# Editing an antibody against a Pseudomonas helicase

The target, a Pseudomonas helicase or one domain of it: MAEGRARCRTALGARDGIAAKNLLGAILNEGGLAREAIGRIQVRDSFSLVELPEDGLERLLTKLKDTRVAGKQLKLRRYRED

The starting antibody Fv, with heavy and light chains each numbered sequentially: VH: QVQLKESGPGLVAPSQSLSITCTVSGFSLTSDSVNWVRQPPGKGLEWLGMIKSRGTTRYNSALKSRLSISKDNSKSQVFLKMNSLHTDDTARYYCARSLYGAMDYWGQGTTLTVSS VL: DIQMTQSPASLSASVGETVTITCRASGNIDSFLAWYQQKQGKSPQLLVYYAKYLADGVPSRFSGSGSGTQYSLKINSLQPEDFGSYYCQHFRYYPETFGGGTKLEIK

Structure prediction before any mutation:
């Protein structure tokens, strides 16, 4: 994970209709980020991980609190690893 | 609404220590990182270091043995300490908020003069 | 550590002209670059982040470009309020570093 980013998790995965493209698009559009600010996206069957900037992360997660992807609420939160 | 303001001693003798306080408002130190940058008279900008929202610090490689950055989240204050001052440390010192690694809001700066 | 080489160190231009300021990084910074404007006696202000995105309130006559190790700031149709100093800064790795600056003066 690149320095200056935090890993975040949603309980939505490929089984919910998540793909890297629609997850990225939702975060860019509703979060108001430059594409370069978003790091690695990993879509698993039942959850997904995304690297987001640590600077301003709580403001970003608040902006995304009601965001939906594939018709379901994203509920993105910091993943506890660092 | 976001504001940062530096406060320091103004004049300090060589070999002494510097302590500058950055007081912030309009954002929380638990959410955002803060940088320290200095500018000698008539010269360019030099990054000194930063403290991340979760408390990790990073320092300019050339100055790291003399620098310490800390904060008090509840008082909305970030502190810069620099030991073993030289006349070359004479500069305007700024604190600035990070936005994804860039610095979107800057304080007005405070001048430090290191002189006998 | 990454060193930023900024050029020119100074530049004179007339109102209405287009000017370009460049920065070269000593290693790949992957567009992790910002540009700042500093008017005399004032604090720096963010103009561009991630090489090409304008900060809020920055006029569209400013544009950033580049990738890898080569980056440029372009000012179209120069206005009297644009003169001052300009700095690039990378934030790809710690420590972050600034270019040496460009003083832009109006003829």

All structures and effects on binding here are computed, not measured.

## Light CDR3 and heavy CDR2

Problem: Is the interaction with the target likely to be reinforced by E to R at light position 96?

Solution: Yes, it is predicted to be reinforced, and this design becomes the running best. Neither side chain touches the target steadily, so direct contacts do not explain the gain. Replacing a negative charge with a positive one may suit this acidic target surface.

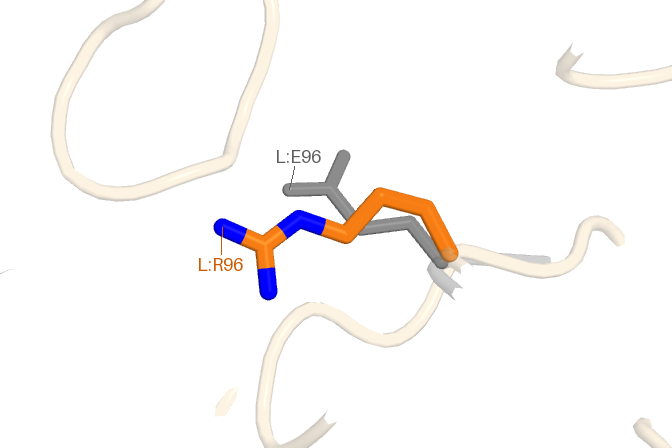
E to R at light position 96, with the old side chain gray and the new one orange; target residues, blue in close-ups, are too distant to appear. In every panel, a dashed line is a polar contact in that particular model; some don't hold up in repeat predictions, and the text doesn't count them.

Problem: What change in predicted affinity results from K to Y at heavy position 52?

Solution: Predicted affinity rises, and the edit is kept. Lysine only grazes target E54, whereas tyrosine rests against E54 and D55. Heavy S53 and S98 also gain hydrogen bonds to target E58 and D55, respectively. Packing seems more useful here than positive charge.

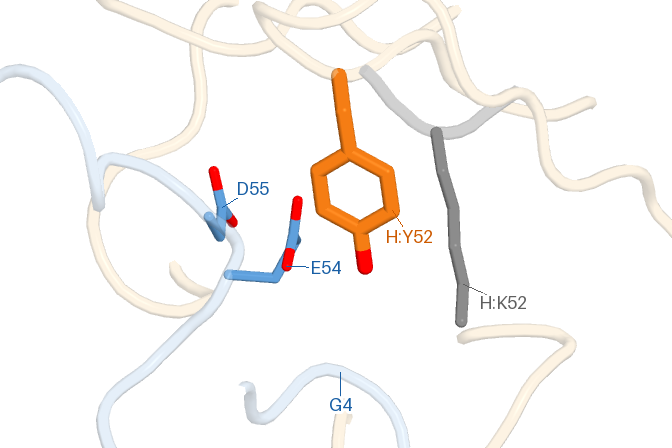
K to Y at heavy position 52, with target G4, E54 and D55.

Problem: How does S to D at heavy position 53 affect recognition of the target?

Solution: Predicted recognition suffers, so serine stays. Aspartate bonds to the backbone of target E58 and forms a salt bridge with target R78, but brings its negative charge close to E58, against which heavy R54 stops packing. Repulsion plausibly outweighs the new attraction.

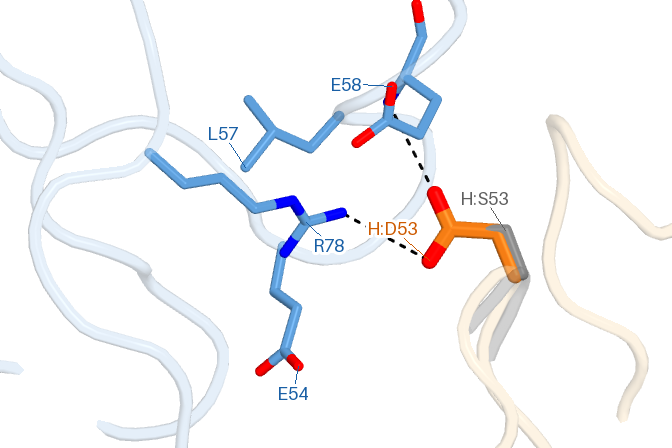
S to D at heavy position 53, with target E54, L57, E58 and R78.

Problem: How would you characterise the effect of R to Y at light position 92?

Solution: Neutral: modelled binding is about the same, and the edit is not kept. Arginine already lies against target A2. Tyrosine adds contact with target M1 and a backbone hydrogen bond with E3, but extra contact at this possibly flexible chain end seems to offer little.

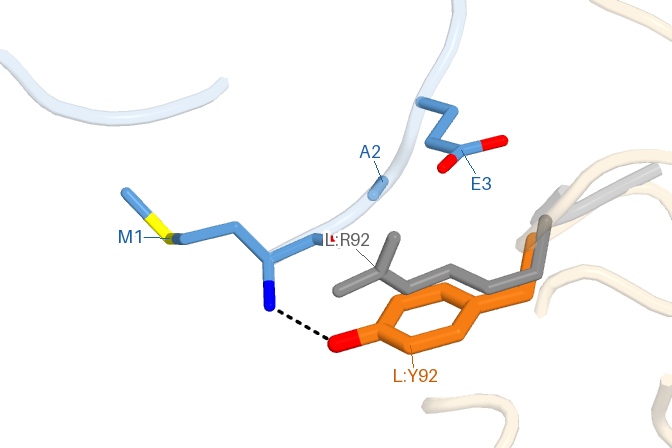
R to Y at light position 92, with target M1, A2 and E3.

Problem: Consider S to N at heavy position 53. Does it raise, lower or preserve binding?

Solution: It lowers predicted binding sharply, and serine stays. Asparagine loses the hydrogen bond to target E58. Its neighbours let go too, heavy Y52 of target D55 and heavy R54 of target E58, suggesting that a larger side chain unsettles the loop.

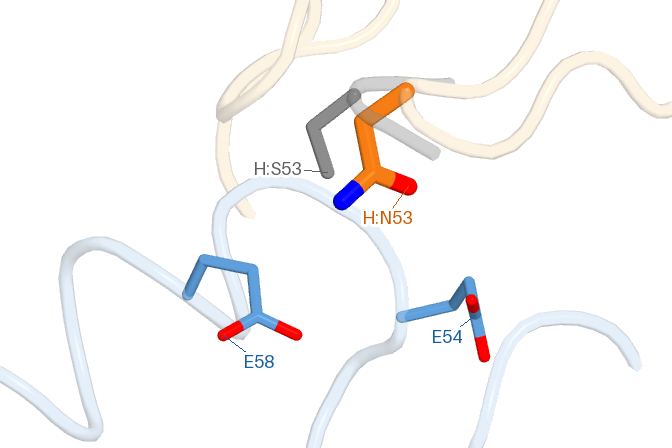
S to N at heavy position 53, with target E54 and E58.

## Heavy CDR3 and the CDR2 loops

Problem: Would you expect Y to L at heavy position 100 to destabilise the complex?

Solution: Yes, the complex is predicted to be less stable, so tyrosine stays. Leucine still meets target L33 and P53, but gives up contact with G56 and L60 and the backbone hydrogen bond with D55. The broad ring probably fills this largely nonpolar patch better.

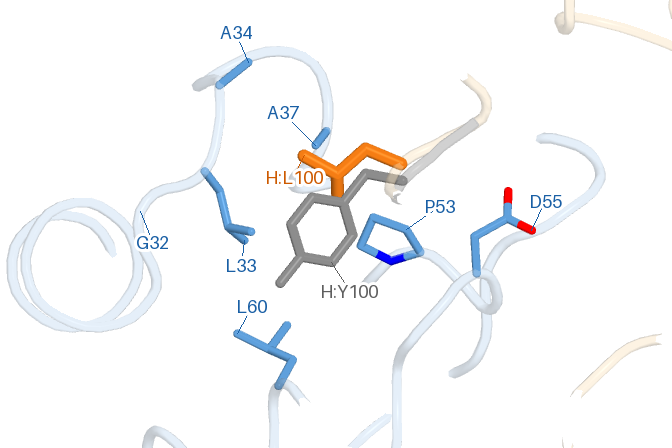
Y to L at heavy position 100, with target residues including L33, P53, D55 and L60.

Problem: Is Y to F at light position 50 likely to reinforce the interaction?

Solution: No, it is predicted to undermine it, and the running best stands. Both rings lie against target A34, E36 and A37. The cost of removing the hydroxyl may be indirect, since hydrogen bonds vanish between heavy S53 and target E58 and between heavy Y100 and target D55.

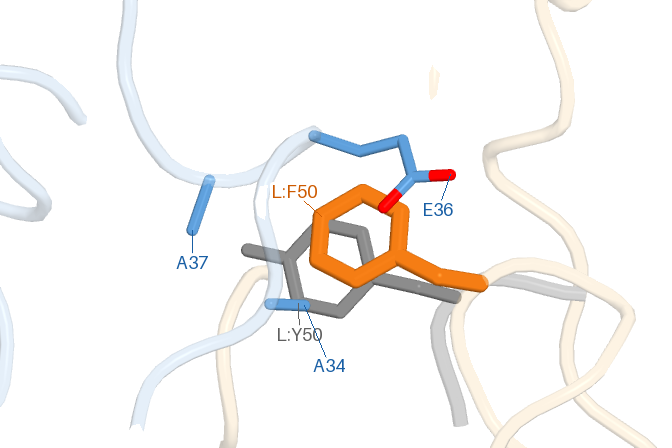
Y to F at light position 50, with target A34, E36 and A37.

Problem: What happens to predicted affinity with Y to F at heavy position 52?

Solution: Predicted affinity holds about steady, and the running best keeps tyrosine. Phenylalanine covers the same target residues, E54 and D55, which suggests that the hydroxyl contributes little.

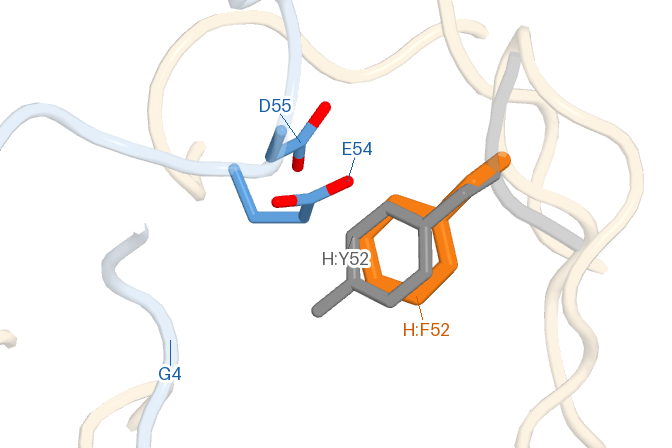
Y to F at heavy position 52, with target G4, E54 and D55.

Problem: What does Y to K at light position 53 do to recognition?

Solution: Modelled recognition suffers, and the edit is dropped. Tyrosine leans on target A34 and E36 and hydrogen-bonds to E36. Lysine retains only A34, and neighbouring light K52 loses its salt bridge to target E36. Another positive charge apparently cannot replace a well-placed ring and hydroxyl.

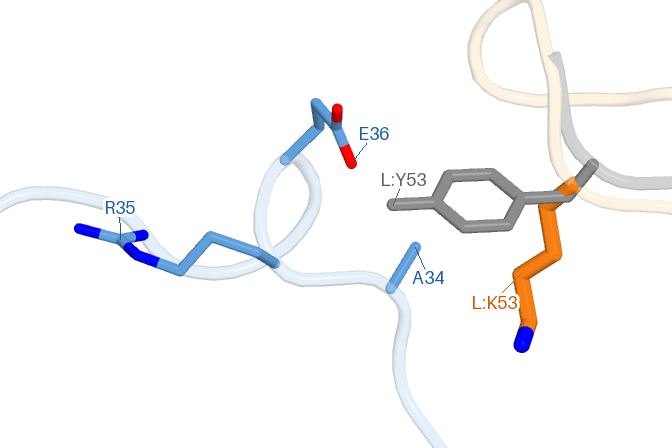
Y to K at light position 53, with target A34, R35 and E36.

Problem: How would you characterise the effect of K to N at light position 52?

Solution: Unfavourable: predicted binding suffers, so lysine stays. The shorter, neutral asparagine makes no lasting target contact, and losing lysine's salt bridge with target E36 is the likely cause.

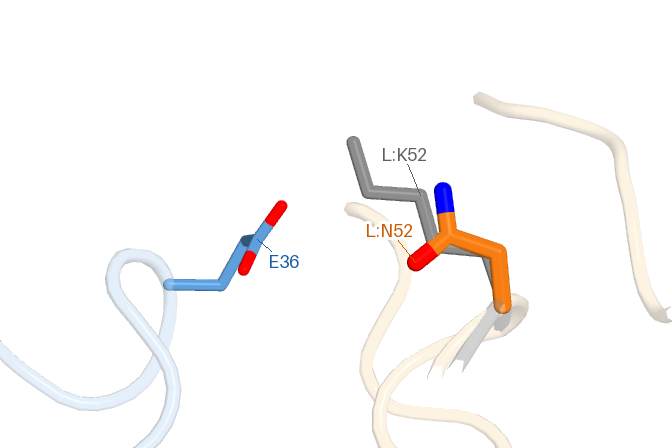
K to N at light position 52, with target E36.

Problem: Consider S to H at heavy position 53. Does it raise, lower or preserve binding?

Solution: It greatly lowers computed binding and is discarded. Histidine settles against target E54, abandoning serine's hydrogen bond to E58. As with asparagine, heavy Y52 stops packing against target D55 and heavy R54 against target E58. The site seems to suit a very small polar side chain.

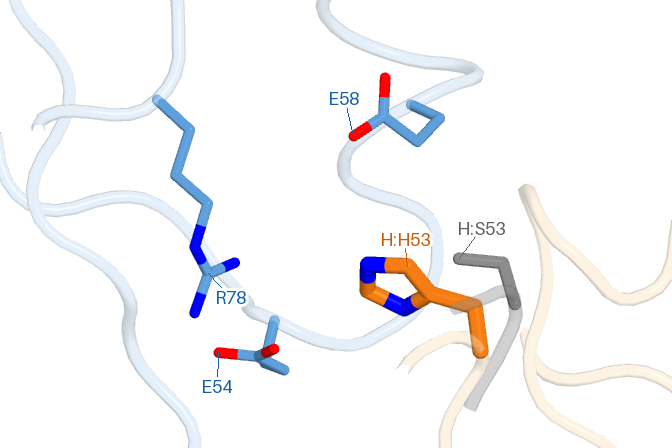
S to H at heavy position 53, with target E54, E58 and R78.

Problem: Would you expect Y to L at heavy position 52 to destabilise the complex?

Solution: No, the complex is predicted to be stabilised, and this design becomes the running best. Leucine keeps the packing against target E54 and D55. Meanwhile heavy M50 reaches target D55, heavy R58 forms a salt bridge with target E54, and heavy L99 meets target R59. A more compact nonpolar side chain may let its neighbours close in.

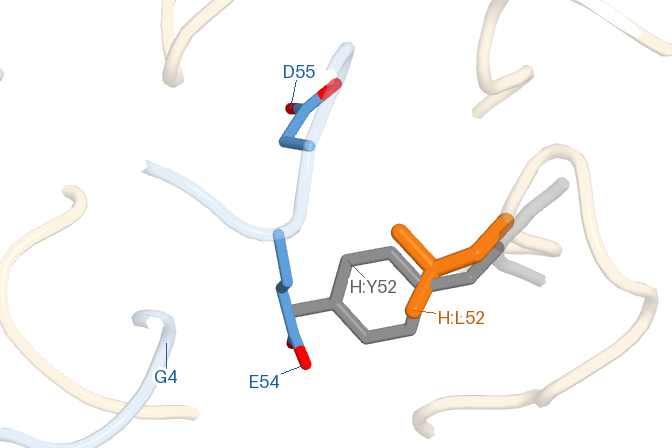
Y to L at heavy position 52, with target G4, E54 and D55.

## Around the target's N-terminus, E54 and D55

Problem: Is the interaction likely to be reinforced by R to F at light position 92?

Solution: No, it is predicted to stay much as it is, and arginine remains. Arginine only brushes target A2 and E3 in the running best, while phenylalanine lies against M1 and A2 and bonds backbone to backbone with E3. As with tyrosine, the added contact brings no clear benefit.

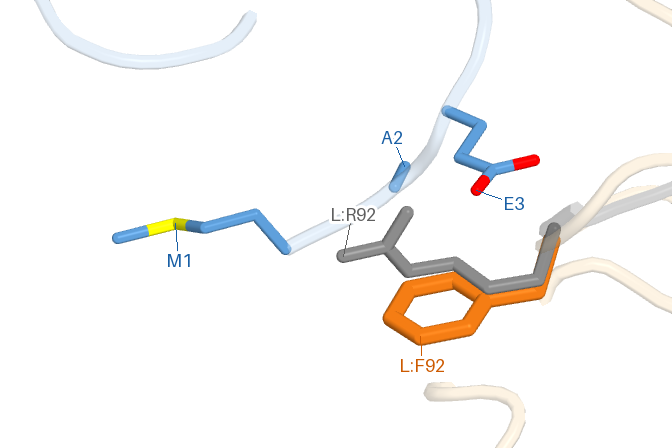
R to F at light position 92, with target M1, A2 and E3.

Problem: What change in predicted affinity follows Y to F at light position 94?

Solution: Predicted affinity falls, so tyrosine stays. Phenylalanine holds on to target E3 but loses the packing and hydrogen bond with E54. Salt bridges from heavy R58 to target E54 and from light R96 to target D55, both present in the running best, also disappear. The hydroxyl may organise this polar network.

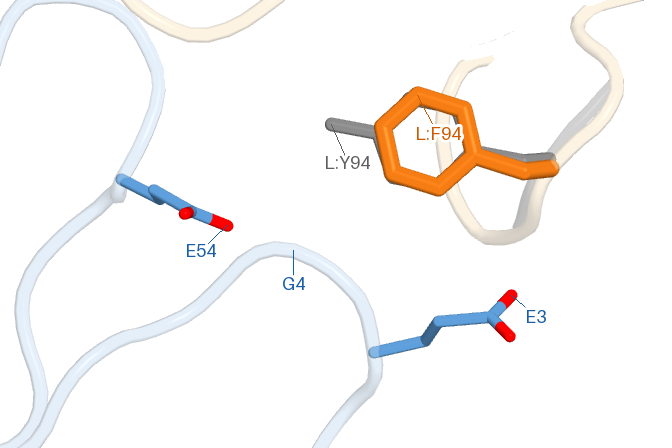
Y to F at light position 94, with target E3, G4 and E54.

Problem: How does S to A at heavy position 33 affect recognition?

Solution: Predicted recognition looks essentially the same, and the edit is not kept. Alanine gives up serine's hydrogen bond to target D55, perhaps tolerably because D55 has other partners.

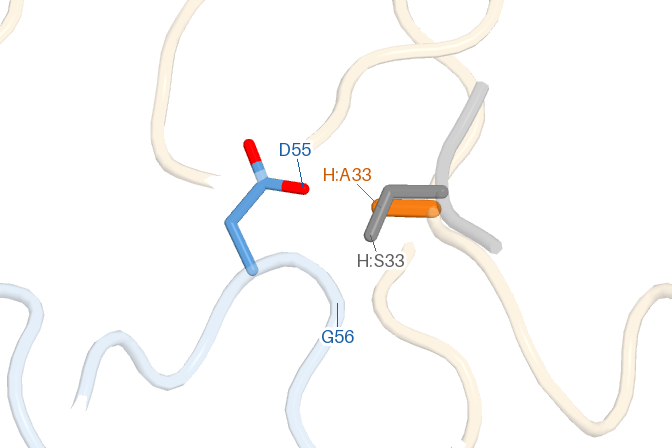
S to A at heavy position 33, with target D55 and G56.

Problem: How would you characterise the effect of L to N at heavy position 52?

Solution: Strongly unfavourable: predicted binding drops steeply, and leucine stays. Asparagine, similar in size but polar, scarcely reaches target E54 and leaves D55. Heavy M50 also loses target D55, and heavy S53 and R54 lose target E58. Leucine's advantage therefore seems to depend on nonpolar character as well as size.

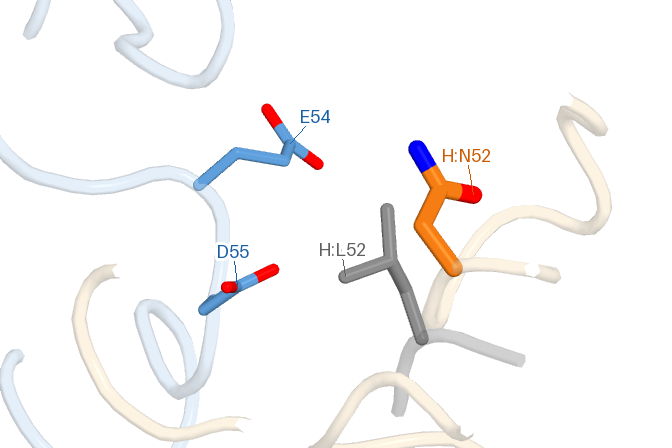
L to N at heavy position 52, with target E54 and D55.

## The base of heavy CDR3, and light CDR2

Problem: Consider M to L at heavy position 103. Does it raise, lower or preserve binding?

Solution: It roughly preserves predicted binding, and methionine remains. Neither residue has a lasting contact with the target, which probably makes this conservative edit easy to accommodate.

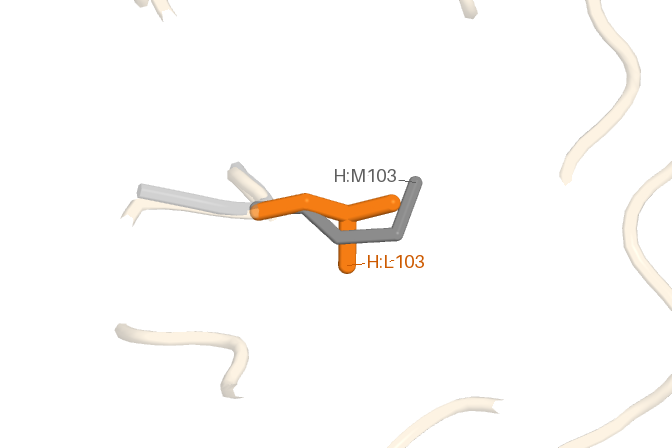
M to L at heavy position 103, with no target residue near enough to show.

Problem: With leucine now at heavy position 52, would you expect Y to F at light position 50 to destabilise the complex?

Solution: No, predicted stability stays about the same, and tyrosine is retained. Either ring again lies against target A34, E36 and A37. This time the hydrogen bonds of heavy S53 and Y100 survive, which may explain why the same edit fares differently.

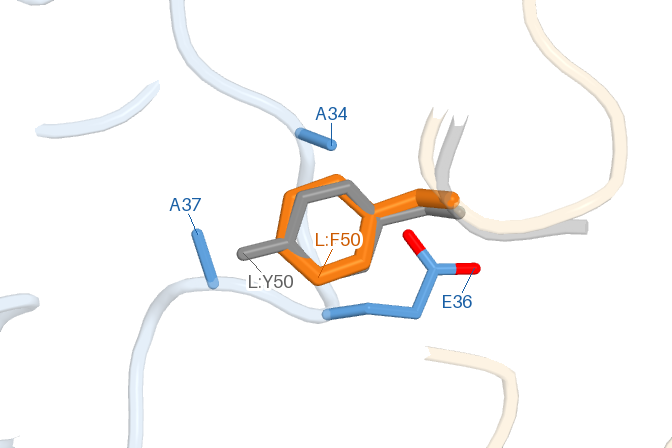
Y to F at light position 50, with target A34, E36 and A37.

## What this target wants from a binder

The best design overall combines E to R at light position 96 with K to L at heavy position 52, and is predicted to bind far better than the start.

Its sequence: VH: QVQLKESGPGLVAPSQSLSITCTVSGFSLTSDSVNWVRQPPGKGLEWLGMILSRGTTRYNSALKSRLSISKDNSKSQVFLKMNSLHTDDTARYYCARSLYGAMDYWGQGTTLTVSS VL: DIQMTQSPASLSASVGETVTITCRASGNIDSFLAWYQQKQGKSPQLLVYYAKYLADGVPSRFSGSGSGTQYSLKINSLQPEDFGSYYCQHFRYYPRTFGGGTKLEIK

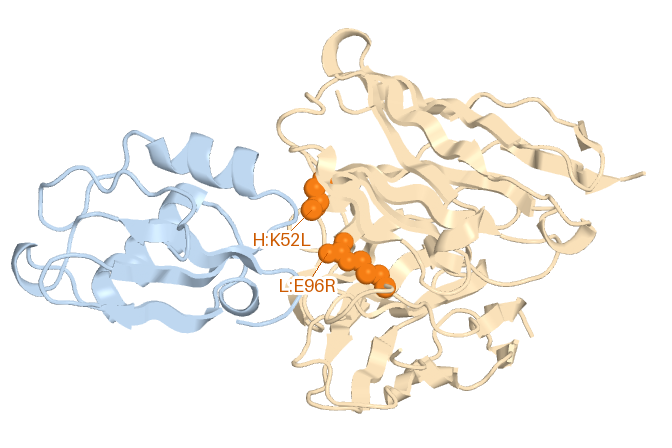
The whole final complex, with the target pale blue, the binder pale orange and the side chains that differ from the start as orange spheres.

The predictions favour surrounding target E54 and D55 with both packing and polar partners. Heavy position 52 does best with compact, nonpolar leucine, followed by aromatic rings, while lysine and asparagine fare poorly. Light position 94 prefers tyrosine with its hydroxyl. Light position 96 prefers arginine to glutamate, and in the final model it pairs with target D55 while heavy R58 pairs with target E54.

They also favour a small serine at heavy position 53 facing target E58, and a broad tyrosine at heavy position 100 over target L33, P53 and L60. Target E36 is well served by the charge of light K52 and the ring and hydroxyl of light Y53. Tyrosine is the safer choice at light position 50.

Above all, the predictions argue against enlarging heavy S53 or making heavy L52 polar. The edits tried at light position 92 and heavy positions 33 and 103 make little predicted difference.